# Nanobody recognition of ferredoxin:thioredoxin reductase

The target was a bacterial ferredoxin:thioredoxin reductase.

Target sequence: MPSEKSLELIRKYVDKYLGKTGTFTHPEPEVTEAVVQGLAAHVDTLGKPLCPCRFYPDKQEEITRRTWICPCDDMQQYKYCHCMLFVSEGGLPITEYLPEDHDGRQSYGDVADPSPDKAPRCKRGK

Starting nanobody, numbered sequentially along the chain: QVQLQESGGGLVQAGGSLRLSCAASGRTFIIFPMGWFRKAPGKEREFVAAISLFGDTIYYADSVKGRFAFSRDNAKNTVYLQMNSLKPEDTAVYYCVAMKDFGLDPLEPSSYNYWGQGTQVTVSS

Predicted starting complex, target first:
């Protein structure tokens, strides 16, 4: 079980980031809870909220980079969440900002951003 | 509650190919890591392959590496195991599996909470 302190930290972070991005949690609450538990467990064991939805050869090596530290690079750059933690209202990841050949478009099709006024895309190119 | 249904099994000659499919159903369209295990008569269940949620991390057992290809289509809640260059040793019941929790060892059967009913693959010489 992840510590209560890390669970509280992750839940507060998720709530704030939903507001910041205008995204939703998954319509099935057990999906969100599993991801929150995984993030909190990684905070406890690694000191950072490494994405729990990927297999890593070496988690200690991975946390030296920011690629998969939640919110991961794809979420920041494209508003696309691999874990379905931050999704459109219907529960699919936003794919609108993904490059045409990105696997997310192949997996989910074209999924519009419900809150385009809250897209942080302009800062990705700097 | 997740239910997994395998299909695509059957009888094939050695050197042939089969494509297994596994569809997830129930209230939750599953976005969990998934895998395949197999059980041949007189043997323990054997790890075949595991795929991460977005498909960029895929593990294969050494006995199938290079011959089997695992993929997922999250929009259809379906995973596929393309089996090429089949051998009589590949004869088994193949089980589709899914994890409930993240960060578990994909090679361990105990990491998987959801198991399909299995589909028979028989490879004749």
């Amino acid at each position: 079980m992840p510590s209560e302190k890390s669970l509280e930290l992750i839940r507060k972070y998720v709530d704030k980031y939903l507001g910041k991005t205008g995204t939703f949690t998954h319509p099935e609450p057990e999906v969100t809870e599993a991801v929150v538990q995984g993030l909190a467990a990684h905070v406890d064991t690694l000191g950072k909220p490494l994405c729990p939805c990927r297999f890593y050869p070496d988690k200690q090596e991975e946390i030296t980079r920011r690629t998969w530290i939640c919110p991961c690079d794809d979420m920041q750059q494209y508003k696309y969440c691999h874990c379905m933690l931050f999704v459109s209202e219907g529960g699919l990841p936003i794919t609108e900002y993904l490059p045409e050949d990105h696997d997310g478009r192949q997996s989910y099709g074209d999924v519009a951003d419900p809150s385009p006024d809250k897209a942080p895309r302009c800062k990705r190119g700097k | 509650q997740v239910q997994l249904q395998e299909s695509g099994g059957g009888l094939v000659q050695a050197g042939g190919s089969l494509r297994l499919s596994c569809a997830a159903s129930g209230r939750t369209f599953i976005i969990f890591p998934m895998g395949w295990f197999r059980k041949a008569p007189g043997k323990e269940r054997e790890f075949v392959a595991a795929i991460s949620l977005f498909g960029d991390t895929i593990y294969y057992a050494d006995s199938v590496k290079g011959r089997f290809a695992f993929s997922r289509d999250n929009a259809k809640n379906t995973v596929y195991l393309q089996m090429n260059s089949l051998k009589p040793e590949d004869t088994a019941v193949y089980y589709c599996v899914a994890m409930k929790d993240f960060g578990l060892d994909p090679l361990e059967p105990s990491s998987y909470n959801y198991w399909g009913q299995g589909t028979q693959v028989t490879v004749s010489s």

All structures and outcomes described here were computed rather than measured, with each effect judged at a predicted binding interface.

## CDR3 and CDR1

The first candidate carried P106E, replacing a CDR3 proline that rested against the target's F55. Set against the starting design, its predicted binding was inferior. The complex could not be modelled with confidence, but a charged glutamate was plausibly a poor substitute for a nonpolar ring beside an aromatic side chain. The starting sequence remained the working design.

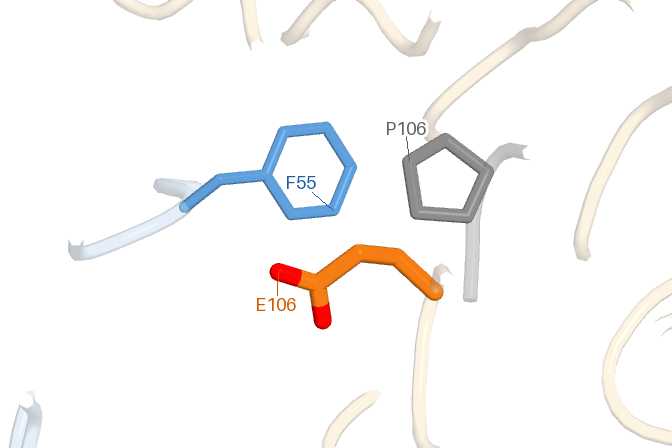
P106E beside target F55, with the old side chain in gray, the new one in orange and target residues in blue. Dashes in these pictures mark polar contacts in a single prediction; the description keeps to bonds found in a majority of the models.

F32L changed a CDR1 residue that had no consistent contact with the target. This binder was expected to bind about as avidly as the working design and was not adopted. Leucine also found no steady partner. Binder I31 lost contact with target V31, and binder T57 lost its hydrogen bond to the backbone of target F55, apparently at little cost.

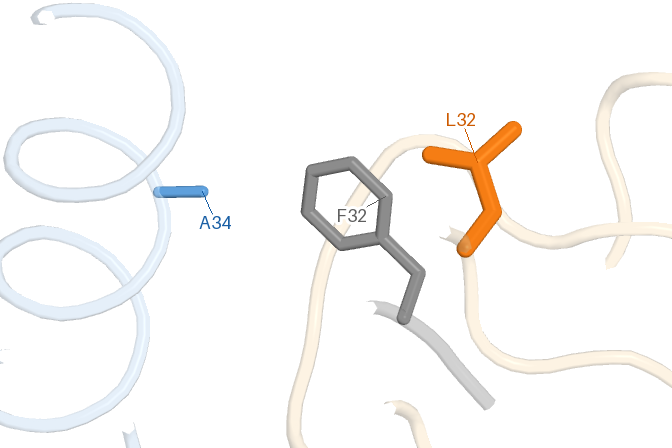
F32L, shown with target A34.

K100F/F102I altered CDR3, where K100 had no regular partner and F102 lay against the target's A34, V35, P52 and C53. With the pair introduced, the computed verdict for binding was a large improvement, and this became the working design. F100 made no steady contact, while I102 kept target P52 and reached G38. Binder F54 left target H82, and binder M99 left target F55. The smaller, branched isoleucine may have fitted better between the target's helix and loop, although the gain could not be assigned to either mutation alone.

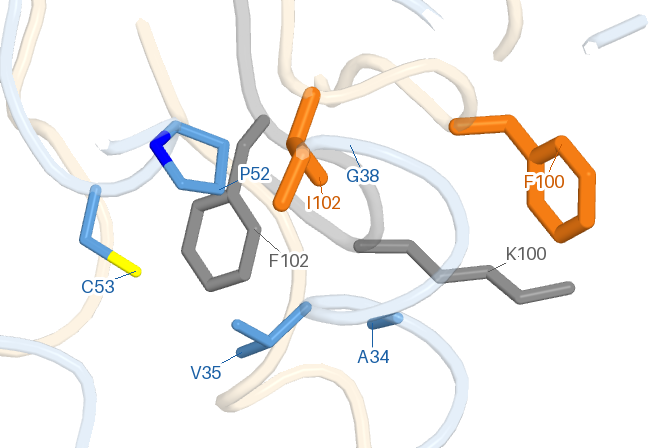
K100F/F102I, shown with target A34, V35, G38, P52 and C53.

## CDR2, CDR3 and the target's loops

L53E/Y59I replaced two CDR2 residues. L53 had touched target C53, while Y59 had leaned on target F55 and hydrogen-bonded to the backbone of target Y56. Predicted binding deteriorated sharply, and the pair was dropped. No reliable arrangement of the complex emerged. Placing a charge at a nonpolar contact and removing the tyrosine's hydroxyl could each have contributed.

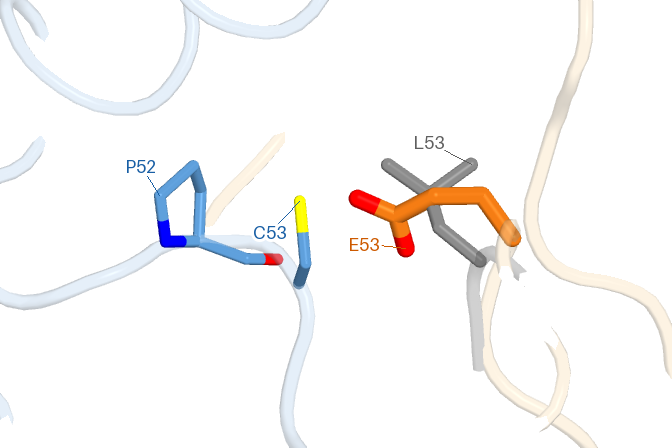
L53E laid onto the earlier design's pose, with target P52 and C53.

F54L exchanged the CDR2 phenylalanine that sat against the target's C83 and M84. By the model's reckoning, this candidate was a far weaker binder than the working design. Leucine touched target H82 instead, while binder D56 lost its packing there and binder S52 lost its hydrogen bond to the backbone of target C53. Hydrophobicity alone seemed insufficient, perhaps because a broad ring also kept the neighbouring residues seated.

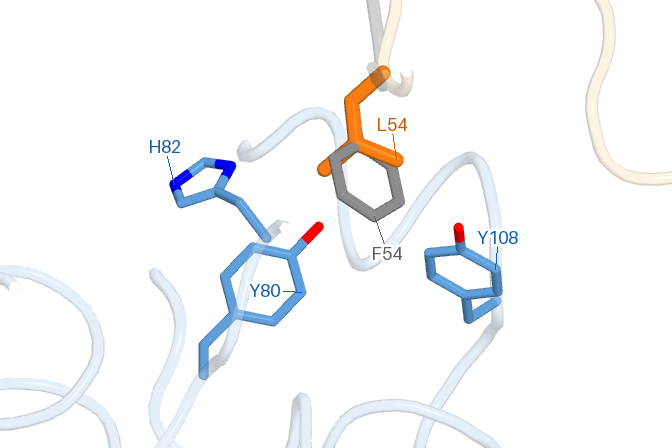
F54L with the old binder laid onto the new pose, beside target Y80, H82 and Y108.

F54Y/L104I added a hydroxyl to the same ring and changed a CDR3 leucine that only grazed target K59. Compared with the working design, its modelled binding was far inferior, and its placement on the target was uncertain. The hydroxyl may have been hard to accommodate near target C83 and M84, or isoleucine may have disturbed CDR3. The two effects could not be separated.

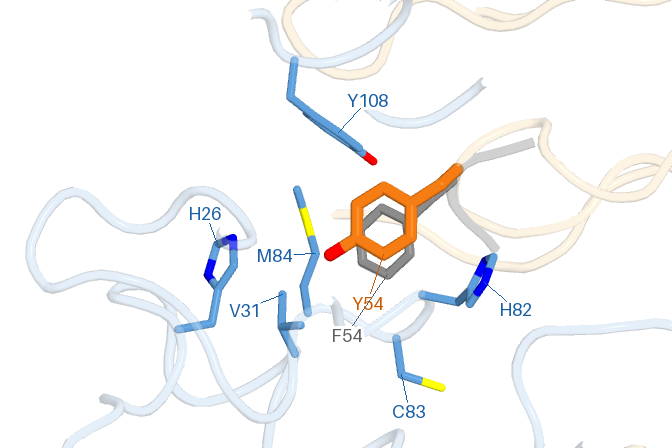
F54Y laid onto the earlier design's pose, with target H26, V31, H82, C83, M84 and Y108.

S52Y replaced the small CDR2 residue that hydrogen-bonded to the backbone of target C53 and touched target F55. The resulting binder was expected to bind much less avidly than the working design. Tyrosine lay against target C53 and R54, and new contacts linked binder F54 to target V31 and Y108, and binder D56 to target Y80. However, the serine's hydrogen bond was gone, binder P33 and A50 both left target F55, and D56 lost its salt bridge to target R54. The bulky ring probably pried apart a close fit that the added contacts could not replace.

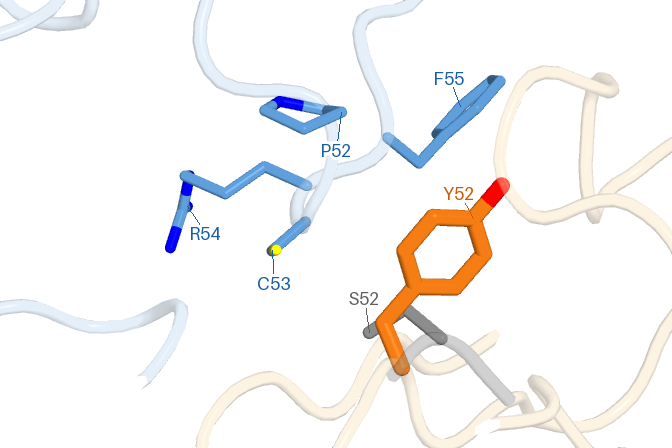
S52Y, shown with target P52, C53, R54 and F55.

P106V returned to the CDR3 proline beside target F55. With valine introduced, the predicted verdict for binding was severe impairment, and no dependable model of the complex resulted. Since both a charged and a nonpolar replacement had fared poorly, proline's particular shape or its restraint on the backbone probably mattered.

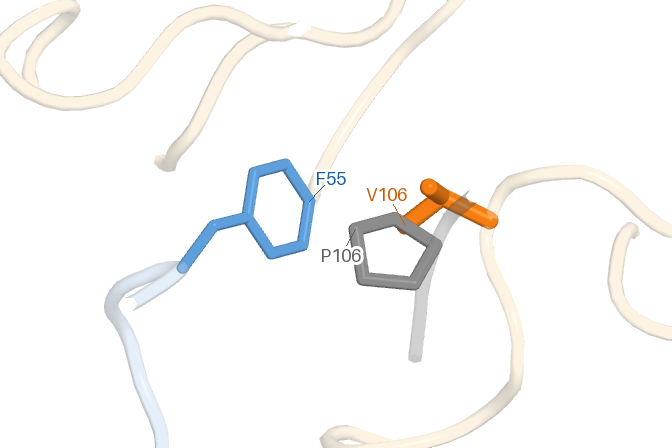
P106V, shown with target F55.

## The target's helix and the patch around H82

G103T added a side chain to a CDR3 glycine whose backbone hydrogen-bonded to target K59. Predicted binding improved, and the mutation joined the working design. Threonine preserved that bond and also settled against G38 and H42 in a target helix. Because a helical glycine leaves room on the surface, a short, branched side chain could plausibly fill the space without displacing its neighbours.

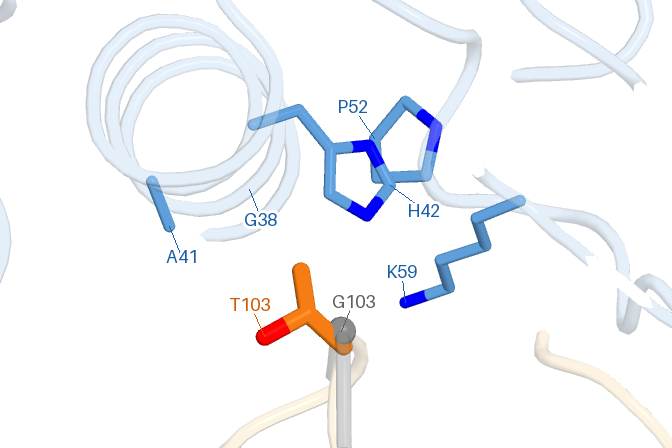
G103T, shown with target G38, A41, H42, P52 and K59.

F54L was then tried in this new background, where the phenylalanine still contacted target C83 and M84. The model rated the candidate a far weaker binder than the working design. Leucine again touched target H82, binder S52 again lost its bond to target C53, and this time binder I31 parted from target A34. The repetition suggested that the ring supported the fit beyond its own contacts.

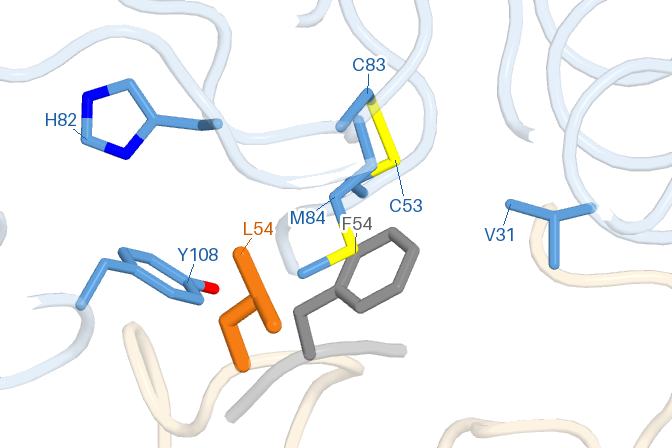
F54L, shown with target V31, C53, H82, C83, M84 and Y108.

T103Q lengthened the binder side chain lying against target G38 and H42. Set beside the working design, its computed binding was far inferior. Glutamine retained target H42 and the backbone bond to K59 but touched A41 in place of G38, and the bond from binder S52 to target C53 disappeared. Taken with glycine and threonine, this suggested a space that rewarded a compact side chain and could not comfortably hold a longer one.

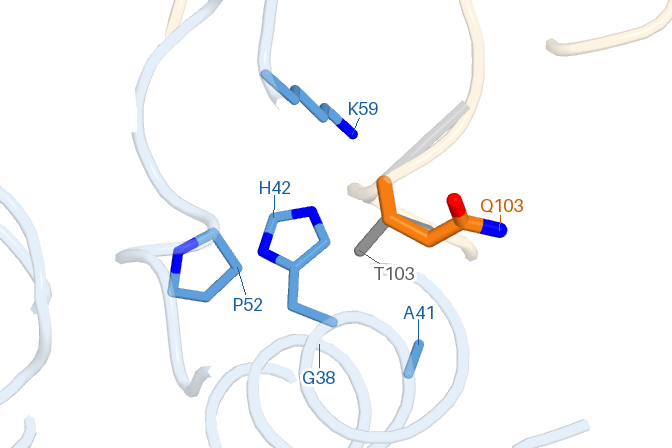
T103Q, shown with target G38, A41, H42, P52 and K59.

D56G removed a CDR2 side chain that formed a salt bridge with target R54 and a hydrogen bond with target H82, while packing against both. This binder was expected to bind about as avidly as the working design, which kept its aspartate. Glycine made a backbone hydrogen bond to target R54. That bond may have compensated, or the salt bridge may have been worth little, as is common when charges must give up water to pair.

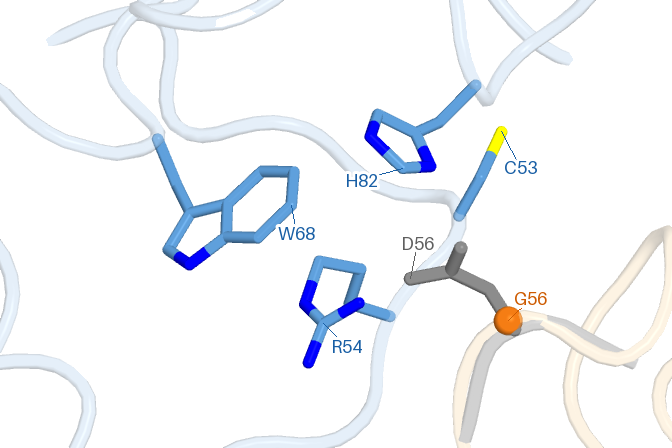
D56G, shown with target C53, R54, W68 and H82.

F54W enlarged the binder's ring next to target C83 and M84. The computed verdict for binding was no appreciable change, so phenylalanine stayed. Tryptophan kept both contacts, reached target V31 and hydrogen-bonded to the backbone of C83. The site appeared to accept a larger aromatic group that preserved the original packing, although the extra contacts brought no evident benefit.

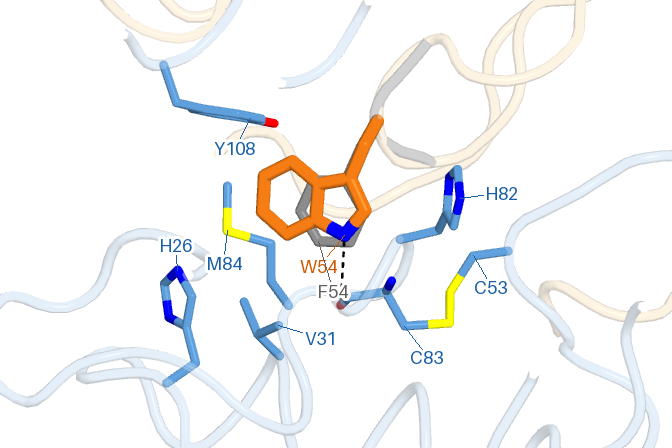
F54W, shown with target H26, V31, C53, H82, C83, M84 and Y108.

## Around the target's F55

Y59L/I102F replaced the CDR2 tyrosine that touched target F55 and bonded to the backbone of target Y56, together with the CDR3 isoleucine on target P52. Modelled binding deteriorated, and neither mutation was kept. Leucine still touched F55 but lacked the hydrogen bond, while phenylalanine spread over target A34, G38 and P52. Either the missing bond or the added bulk against the helix could have been responsible.

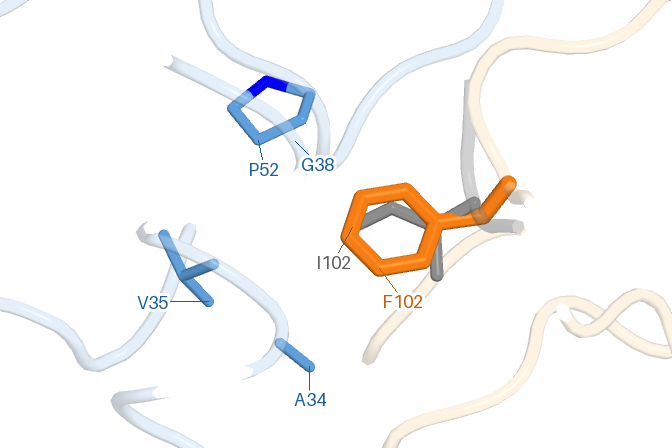
I102F, shown with target A34, V35, G38 and P52.

P33V changed a CDR1 proline that also bordered target F55. By the model's reckoning, this candidate was a stronger binder than the working design, and it took over that role. Valine touched the same target residue, so the contacts alone did not explain the gain. It may have fitted the ring more closely or allowed a more favorable backbone geometry.

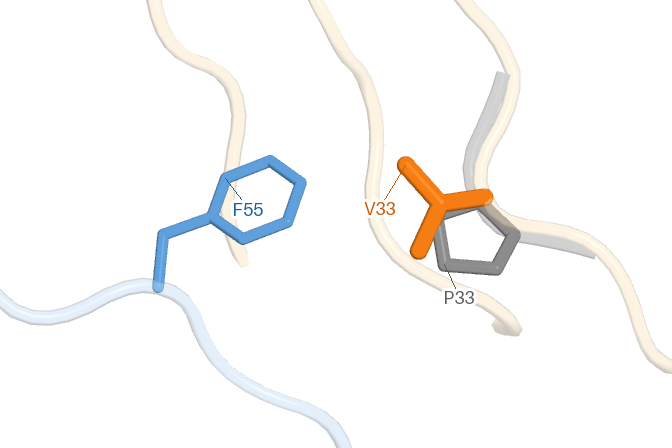
P33V, shown with target F55.

## CDR1 and CDR2, from the target's E30 to F55

T28K/I51K introduced two lysines. In CDR1, T28 had hydrogen-bonded to target E30, and in CDR2, I51 had only brushed target F55. Against the working design, predicted binding was far inferior. Neither lysine found a steady partner, and the binder shifted. Its F54 gained target V31 and its D105 gained target F55, but its R27 lost a salt bridge to target E30 and its I31 left target V31 and A34. A nearby glutamate was evidently no guarantee of a partner for lysine, though the charge at position 51 might equally have caused the shift.

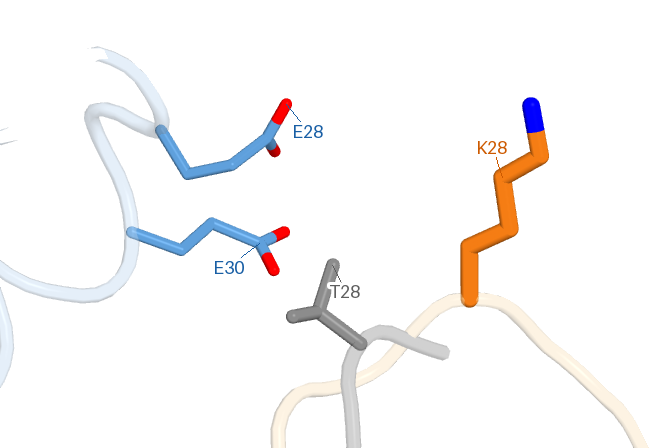
T28K, shown with target E28 and E30.

R27N/T57I replaced the arginine paired with target E30 and a CDR2 threonine that touched target R54 and F55 and bonded to the latter's backbone. This binder was expected to bind far less avidly than the working design, and it could not be placed reliably on the target. Asparagine lacks the charge and isoleucine the hydroxyl of the original residues, so either loss may have mattered.

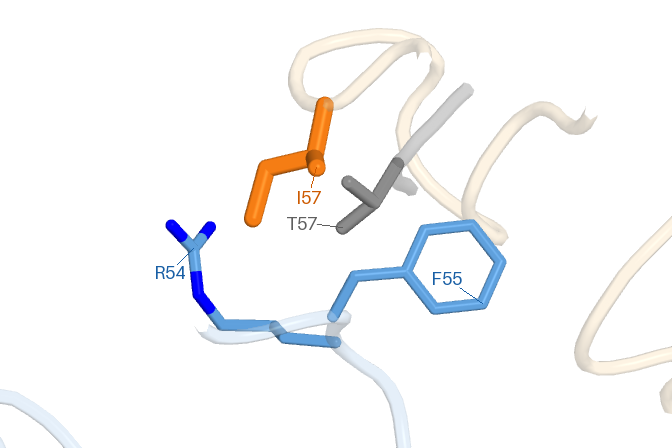
T57I, shown with target R54 and F55.

I30F enlarged a CDR1 residue in marginal contact with target V31. With it introduced, the predicted verdict for binding was severe impairment, and isoleucine was retained. Phenylalanine still only skimmed V31, while binder I31 lost target A34 and binder D56 lost its packing against target H82. The extra bulk probably unsettled the loops without adding useful contact.

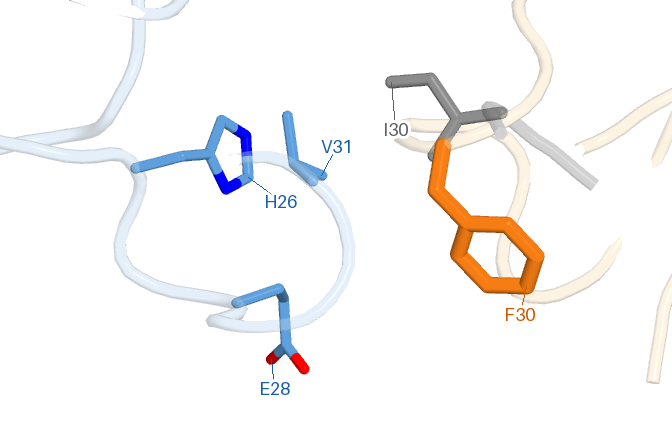
I30F, shown with target H26, E28 and V31.

## The interface as a whole

The best design carried P33V/K100F/F102I/G103T. Its predicted binding was far better than that of the starting nanobody, and its interface was modelled with confidence.

Final sequence: QVQLQESGGGLVQAGGSLRLSCAASGRTFIIFVMGWFRKAPGKEREFVAAISLFGDTIYYADSVKGRFAFSRDNAKNTVYLQMNSLKPEDTAVYYCVAMFDITLDPLEPSSYNYWGQGTQVTVSS

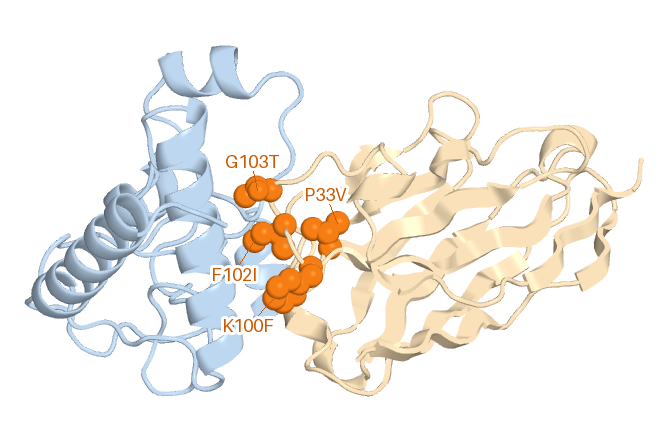
The whole final complex, with the target in pale blue, the binder in pale orange and the side chains that differ from the start as orange spheres.

The predictions favored a binder that surrounded the target's F55, here with V33, A50, S52, T57, Y59 and P106. Within that group, they preferred valine at 33, proline at 106 and a small hydrogen-bonding serine at 52. Binder position 54 called for a broad aromatic side chain, phenylalanine or tryptophan, against target C83 and M84, and position 103 for a compact threonine against target G38 and H42. The salt bridge from binder D56 appeared dispensable.

Evidence from paired mutations was less certain, but it supported binder I102 on target P52, L53 near target C53, the hydroxyls of T57 and Y59 along the target's backbone, and R27 and T28 facing target E30. The predictions argued against long or bulky replacements at binder positions 30, 52 and 103, leucine at 54, the loss of P106 and, more tentatively, new charges at 51 and 53. Overall, they favored modest changes that preserved the fit around target F55 over new contacts gained at its expense.